# Editing a nanobody against a Megasphaera PemK/MazF toxin

The target was a type II toxin-antitoxin system PemK/MazF family toxin from Megasphaera.

Target sequence: MVEIGEILWLRMRFNNDPGTISKTKHPYVVIRKSELGFIEVGQLDSLQGKEYKVAFKSNHLVRCKGQSAITKDGYIQMDNCFMIDDYDELSKYSRGKLTDVLTKDIVSHYNEYQSNNEISENKTVYLPKEEVEALNDT

Starting nanobody, numbered sequentially rather than by an antibody scheme: EVKLVESGGGLVQPGGSLRLSCAASGFTISPNNMGWYRQTPGKQRDLVADIRNGVVLVYGDSVKGRFTISRDNTKNTVYLQMNSLKPEDTAVYYCAAEVVSGGYTTYWGQGTQVTVSS

Computed backbone of the complex, before any changes:
């Protein structure tokens, strides 16, 4: 079982136009575990060349200083909703965990944003276990 | 006060159809995970369908192609259209919500009985 704050390295299917599959694995931070059998994750994007992104209230800055699990500064978009089935073997994609302090900050921001803002259909993605495995087990 | 009220259950013959409604009050459905679950005596609640942000997340394997979850944000209501009903669909159907409000809280309705019998 994965824990909140763990970083999963995954290829993902996006529910954007034209709906795409990521070319490589990308880091996703576990933000929430649902009692209904899902986890919610945040895509950790690189800040390089995108420093202006920190000005948006929907983005959460993630500094790598003090974090053994990441090597570059990044951000997480709070206006995206990525959901995955919560199952035991998810832990095979884990490559570390953020500190509890940073994790709590991310979780607090995500909950506040999601409760106060409408999330669009094209920013909502769900991957069932079978699809996670098909995309990520080679 | 968060409240979920199911309606539309009843007795129906095999092959028939029913439409369940879940009227939500005390919160808006649009940012929240909304779903239908069902339970037969002595068993766990089984997932039937979930929807979030207008995206259908999942259907239970036994209901795919026969059941459709939908929502109407203006009526703050979630629906379950059940077609080609079978005796094995007989259960109490529960509406569930995972409501985001500074944290997450799961709410359940009281359930509505669906009975499929000749």
């Amino acid at each position: 079982m994965v824990e909140i704050g763990e970083i999963l390295w995954l290829r993902m299917r996006f529910n954007n136009d034209p709906g795409t599959i990521s070319k490589t694995k990308h880091p996703y931070v576990v933000i929430r575990k649902s009692e209904l059998g899902f986890i919610e994750v945040g895509q950790l994007d690189s800040l390089q060349g995108k420093e202006y992104k920190v000005a948006f209230k929907s983005n959460h800055l993630v500094r790598c200083k003090g974090q053994s699990a990441i090597t570059k500064d990044g951000y997480i978009q709070m206006d995206n909703c990525f959901m995955i089935d919560d199952y035991d073997e998810l832990s095979k994609y884990s490559r570390g965990k953020l500190t509890d302090v940073l994790t709590k900050d991310i979780v607090s921001h995500y909950n506040e944003y999601q409760s106060n803002n409408e999330i669009s259909e094209n920013k909502t993605v769900y991957l069932p276990k079978e699809e996670v495995e098909a995309l990520n087990d080679t | 006060e968060v409240k979920l009220v199911e309606s539309g259950g009843g007795l129906v013959q095999p092959g028939g159809s029913l439409r369940l409604s879940c009227a939500a009050s005390g919160f808006t459905i649009s940012p929240n995970n909304m779903g239908w679950y069902r339970q037969t005596p002595g068993k766990q609640r089984d997932l039937v369908a979930d929807i979030r942000n207008g995206v259908v997340l999942v259907y239970g394997d036994s209901v795919k192609g026969r059941f459709t979850i939908s929502r109407d944000n203006t009526k703050n209501t979630v629906y379950l259209q059940m077609n080609s009903l079978k005796p094995e669909d007989t259960a109490v159907y529960y509406c569930a919500a995972e409501v985001v409000s500074g944290g997450y809280t799961t709410y359940w309705g009281q359930g509505t009985q669906v009975t499929v019998s000749s």

Every structure and binding outcome described here was computed, not measured.

## Round 1: P31A

P31A in the binder produced predicted binding equivalent to the starting design's. Pro31, in CDR1, grazed the target's Gln114 and Asn117, while alanine rested against Ser115. Packing by the binder's Val58 and Trp108 disappeared, and the start remained the working design.

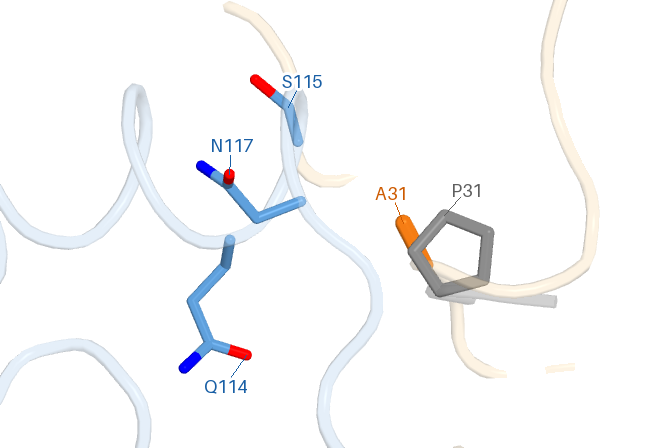
P31A near target Gln114, Ser115 and Asn117, with the old side chain gray, the new one orange and target residues blue. Throughout, dashed lines are the polar contacts of just the one model drawn; some don't hold up in repeat predictions, and the text doesn't count them.

## Round 2: D50F, N53L and Y104D

Upon D50F, N53L and Y104D, the complex was predicted to form less readily. Binder Asp50 had touched target Phe38, while Asn53 and Tyr104 had hydrogen-bonded to target Thr124 and Arg32, respectively. The variant could not be placed reliably, leaving the cause unclear.

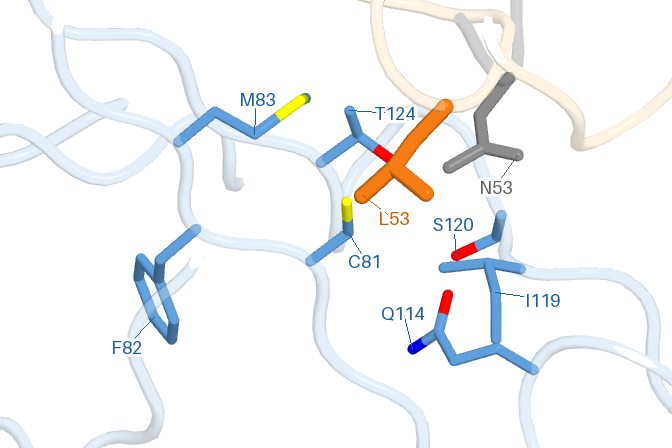
N53L overlaid on the earlier pose, near target Met83, Ile119 and Thr124.

## Round 3: T106Y

By the model's reckoning, T106Y bound about as well as the working design, and it was not kept. In CDR3, Thr106 had hydrogen-bonded to target Glu35. Tyrosine bonded to that residue's backbone and packed against it and Leu36, but packing lost elsewhere may have offset the gain.

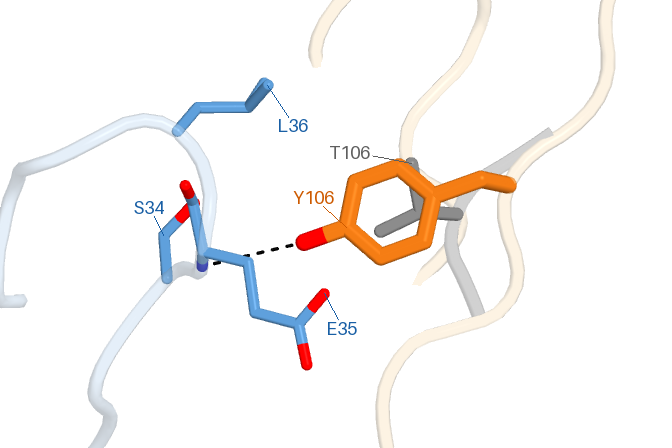
T106Y beside target Ser34, Glu35 and Leu36.

## Round 4: N53Q and E98K

The N53Q, E98K mutant was expected to bind far less avidly. Binder Glu98 had formed a salt bridge with target Arg32 and hydrogen bonds to Ser34 and the backbone of Glu35 and Leu36. Reversing its charge plausibly disrupted that network, though no dependable pose emerged and N53Q may have contributed.

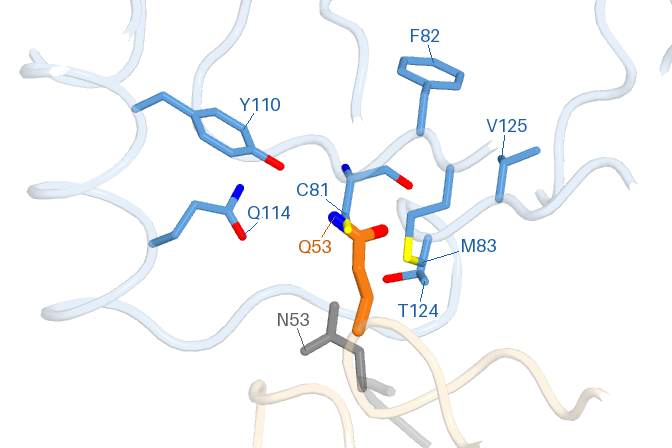
N53Q overlaid on the earlier pose, near target Cys81, Gln114 and Thr124.

## Round 5: R52L, V58F and Y104N

R52L, V58F and Y104N produced much looser predicted binding. In CDR2, Arg52 had paired with target Glu40, a salt bridge leucine cannot make. Binder Val58 and Tyr104 had leaned on target Tyr126 and Arg32, respectively. With the new pose uncertain, no single edit could be blamed.

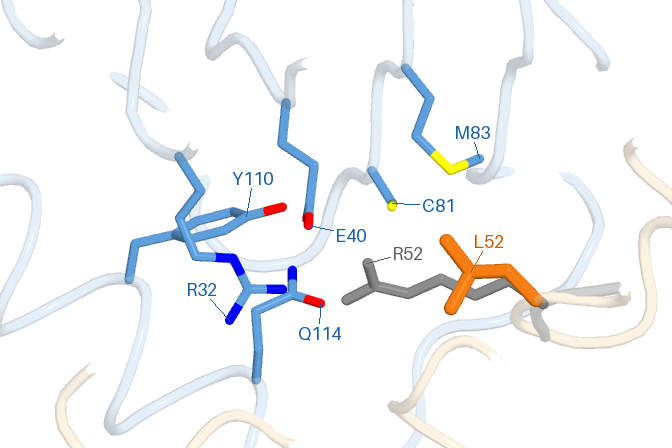
R52L among target Arg32, Glu40, Met83 and Gln114.

## Round 6: D50V and N53Y

With D50V and N53Y, the modelled complex formed less readily. These CDR2 positions had contacted target Phe38, Ile119 and Thr124. Tyrosine may have been too bulky a replacement for Asn53, but there was no trustworthy structure to check.

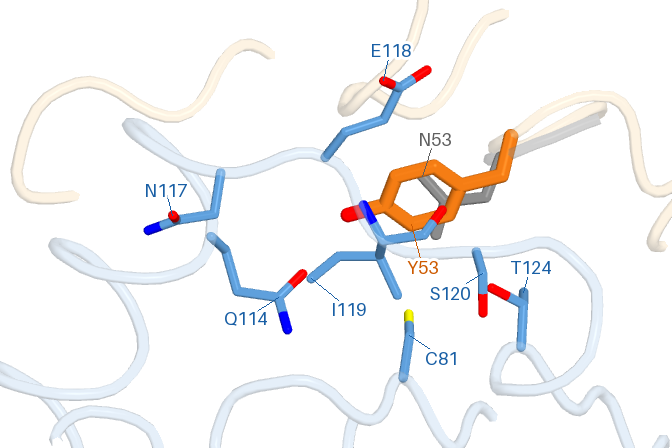
N53Y overlaid on the earlier pose, near target Gln114, Ile119 and Thr124.

## Round 7: N53W

The model judged N53W a weaker binder than the working design. The binder's small, polar Asn53 had nestled against target Ile119 and hydrogen-bonded to Thr124. This lone edit suggested that a large ring fits poorly there, although its placement was unresolved.

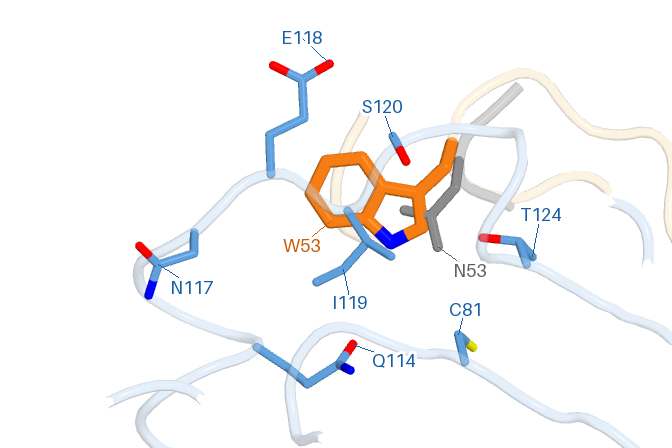
N53W near target Cys81, Ile119 and Thr124.

## Round 8: P31V, N53L and G54M

The P31V, N53L, G54M mutant was expected to bind much like the working design, which stayed unchanged. Binder Leu53 gave up the hydrogen bond but packed against target Cys81, Met83 and Thr124, while the other new side chains found no lasting partner. Binder Arg52 lost its salt bridge and met target Phe38. The new nonpolar packing may have compensated for the polar losses.

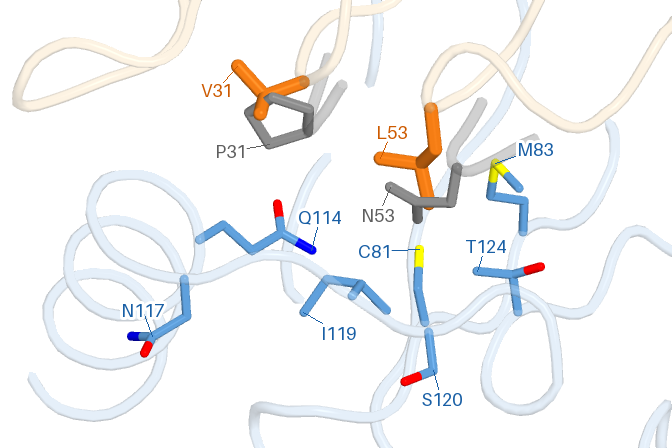
N53L and P31V with target Cys81, Met83, Gln114 and Thr124.

## Round 9: R52P, V55Y and L57K

R52P, V55Y and L57K produced far looser computed binding. Binder Val55 had lain against target Glu121 and Thr124, and Leu57 against target Met83 and Tyr126. No reliable pose remained. Proline removed Arg52's charge and may have distorted CDR2, while lysine perhaps suited Leu57's nonpolar site poorly.

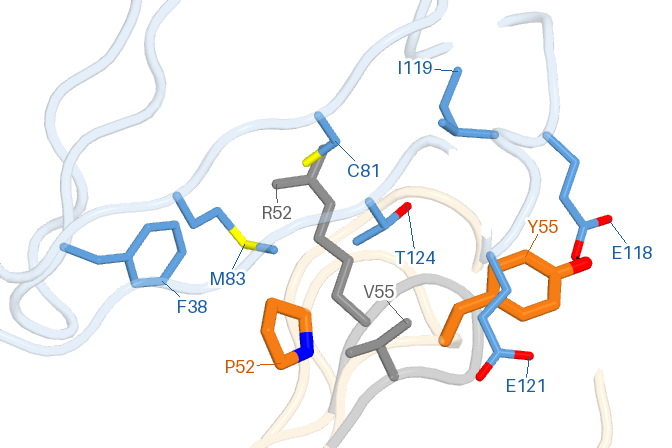
R52P and V55Y with target Phe38, Met83, Glu121 and Thr124.

## Round 10: R52D, G54Y and V100H

Upon R52D, G54Y and V100H, the complex was predicted to form much less readily. Aspartate at binder position 52 could repel target Glu40. The other edits added bulk where the binder had approached target Glu121, Asn111 and Ser115. Without a credible pose, these explanations stayed tentative.

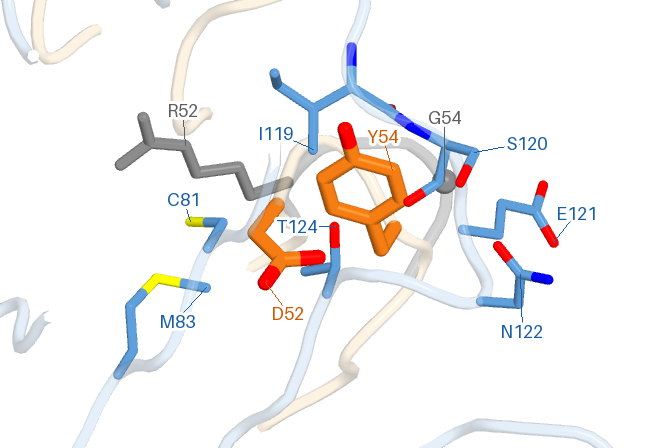
R52D and G54Y overlaid on the earlier pose, near target Met83, Glu121 and Thr124.

## Round 11: V58K

By the model's reckoning, V58K was a far stronger binder, and it became the working design. In CDR2, Val58 had packed against target Tyr126, whereas lysine only brushed Tyr126 and Asp85. Attraction to that aspartate was plausible, but such faint contacts did not explain so large a gain.

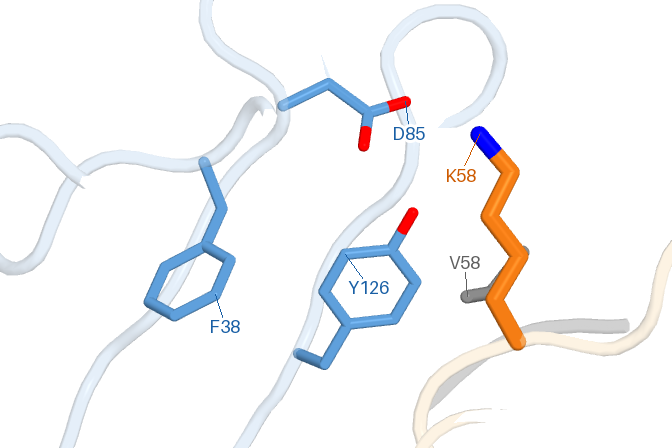
V58K beside target Phe38, Asp85 and Tyr126.

## Round 12: N53H, G54R and K58M

The N53H, G54R, K58M mutant was expected to bind far less avidly than the new working design. The binder shifted, with His53 bonding to target Gln114 instead of Thr124, Arg54 skimming target Ser115, and Met58 settling on target Met83 and Tyr126. The charge at binder position 58, Arg52's salt bridge and Val55's packing were all lost, and any could have mattered.

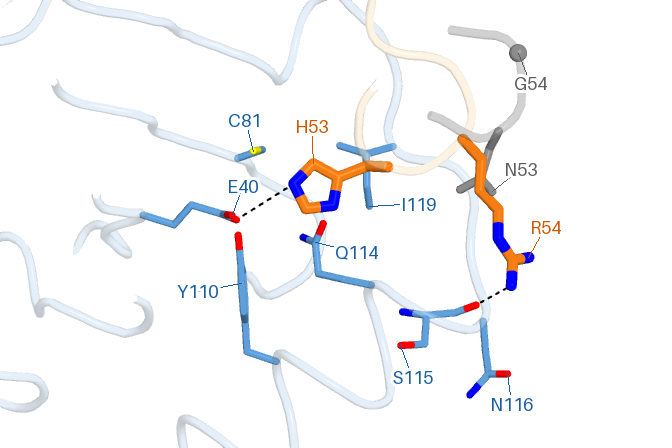
N53H and G54R near target Gln114, Ser115 and Ile119, with the old binder overlaid on the new pose.

## Round 13: V100G and T106N

V100G and T106N in CDR3 produced looser predicted binding. Gly100 traded valine's packing on target Asn111 for a backbone hydrogen bond to Arg32, and binder Asn106 bonded to target Glu35. Further hydrogen bonds appeared elsewhere, so the contacts did not readily explain the decline. Lost packing or a floppier loop might have been responsible.

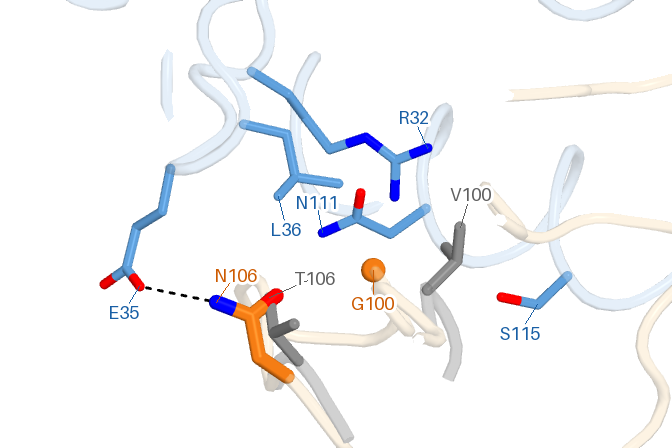
V100G and T106N with target Arg32, Glu35 and Asn111.

## Round 14: N33M and N53K

With N33M and N53K, the modelled complex formed far less readily. In CDR1, Met33 kept asparagine's contact with target Phe38 and added Leu36. Binder Lys53 left target Thr124 to bond with Gln114, as histidine had. That exchange may have been costly, though neither edit was tested alone.

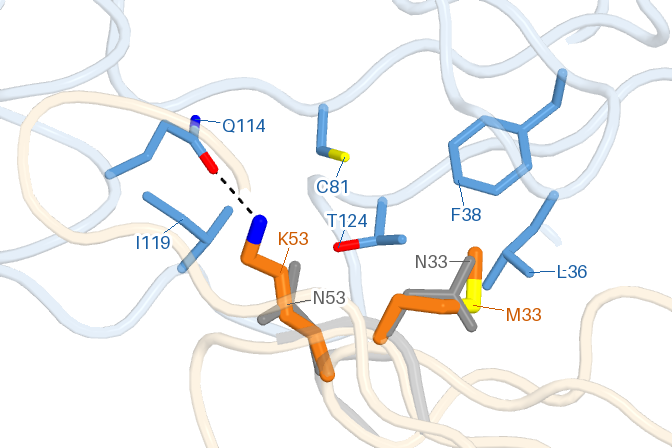
N53K and N33M with target Leu36, Phe38, Gln114 and Thr124.

## Round 15: R52P and K58V

The model rated the R52P, K58V variant a much weaker binder. It lacked the positive charges near target Glu40 and Asp85 and had no well-defined pose. Undoing the helpful lysine probably hurt, and proline may have added to the damage.

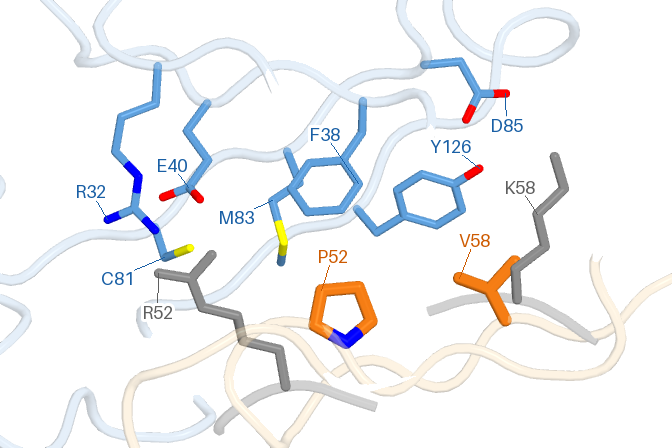
R52P and K58V with target Glu40, Met83, Asp85 and Tyr126.

## Round 16: N33L and R52K

The N33L, R52K mutant was expected to bind more avidly, and both edits joined the working design. Binder Leu33 offered target Phe38 a greasier partner than asparagine. Lys52 kept the salt bridge to target Glu40, remained near the like-charged Arg32, and packed against Cys81 as well as Met83. Binder Lys58 also reached Phe38. Better packing seemed a likely reason, but the credit could not be divided.

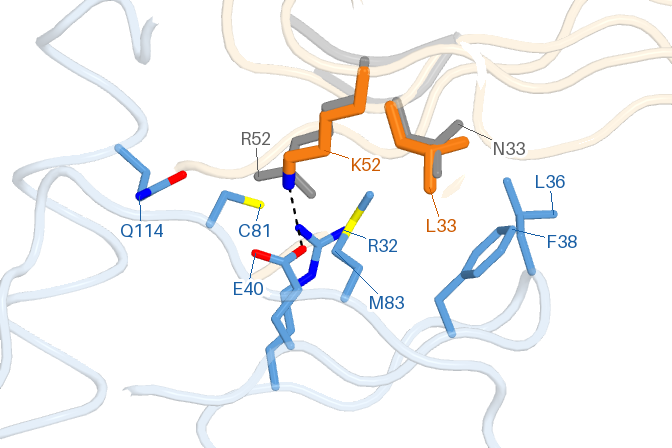
R52K and N33L with target Arg32, Phe38, Glu40 and Cys81.

## Round 17: P31N, V100L and S101T

P31N, V100L and S101T produced tighter predicted binding, and all were carried forward. Where proline had made only glancing contact, binder Asn31 hydrogen-bonded to the backbone of target Gln114, Asn117 and Ile119. In CDR3, Leu100 kept target Asn111 but lost Ser115, and Thr101 made no persistent contact. Asparagine's amide was the likeliest contributor, although it was never tested alone.

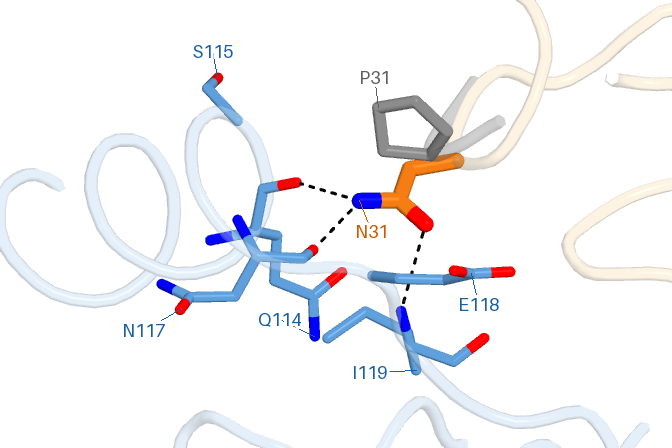
P31N beside target Gln114, Asn117, Glu118 and Ile119.

## Round 18: G54D

Upon G54D, the complex was predicted to form about as readily, and the edit was dropped. Binder Gly54 had scarcely reached target Glu121, while aspartate packed against it. Repulsion between the two acids may have cancelled any benefit.

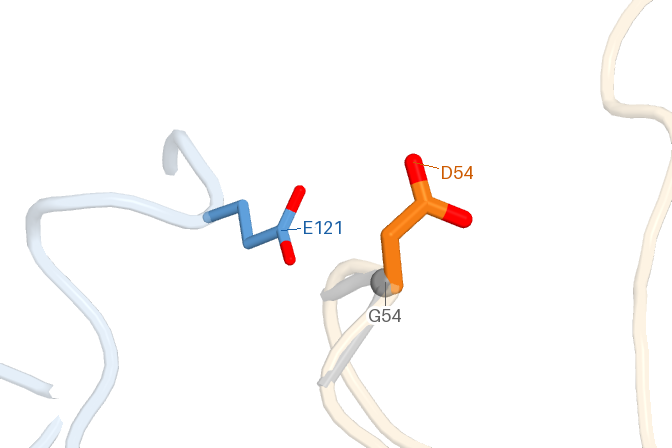
G54D beside target Glu121.

## What this target wants from a binder

The best design came from round 17. It carried P31N, N33L, R52K, V58K, V100L and S101T, and was predicted to bind far better than the start, with a confidently modelled interface.

Final sequence: EVKLVESGGGLVQPGGSLRLSCAASGFTISNNLMGWYRQTPGKQRDLVADIKNGVVLKYGDSVKGRFTISRDNTKNTVYLQMNSLKPEDTAVYYCAAEVLTGGYTTYWGQGTQVTVSS

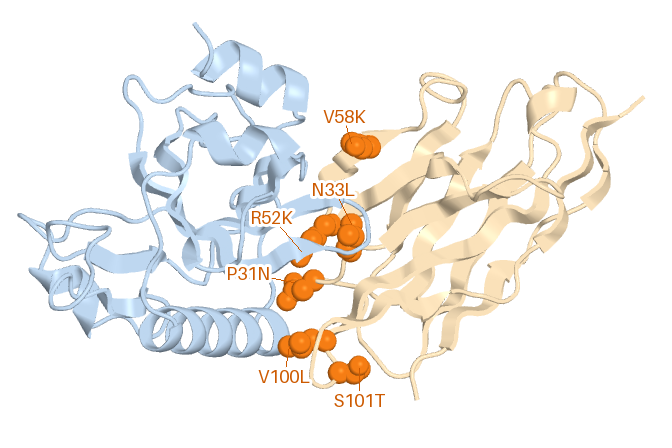
The final complex, with the target pale blue, the binder pale orange and side chains changed from the start as orange spheres.

The predictions favored lysines at binder positions 52 and 58, which ended up in salt bridges with target Glu40 and Asp85. Lys58 was the only gain traced to a single edit. Binder Leu33 and Leu57 covered the nonpolar surface of target Leu36, Phe38, Met83 and Tyr126, while small amides at binder positions 31 and 53 bonded to the target's backbone and Thr124. In CDR3, the favored design kept an acid at 98 and a tyrosine at 104 against target Arg32, with a nonpolar residue at 100 against Asn111.

The predictions disfavored tryptophan at binder position 53. Less certainly, because the edits came in groups, they also argued against other rings or long polar side chains there, removing the positive charge at 52, reversing the charge at 98, and putting glycine at 100.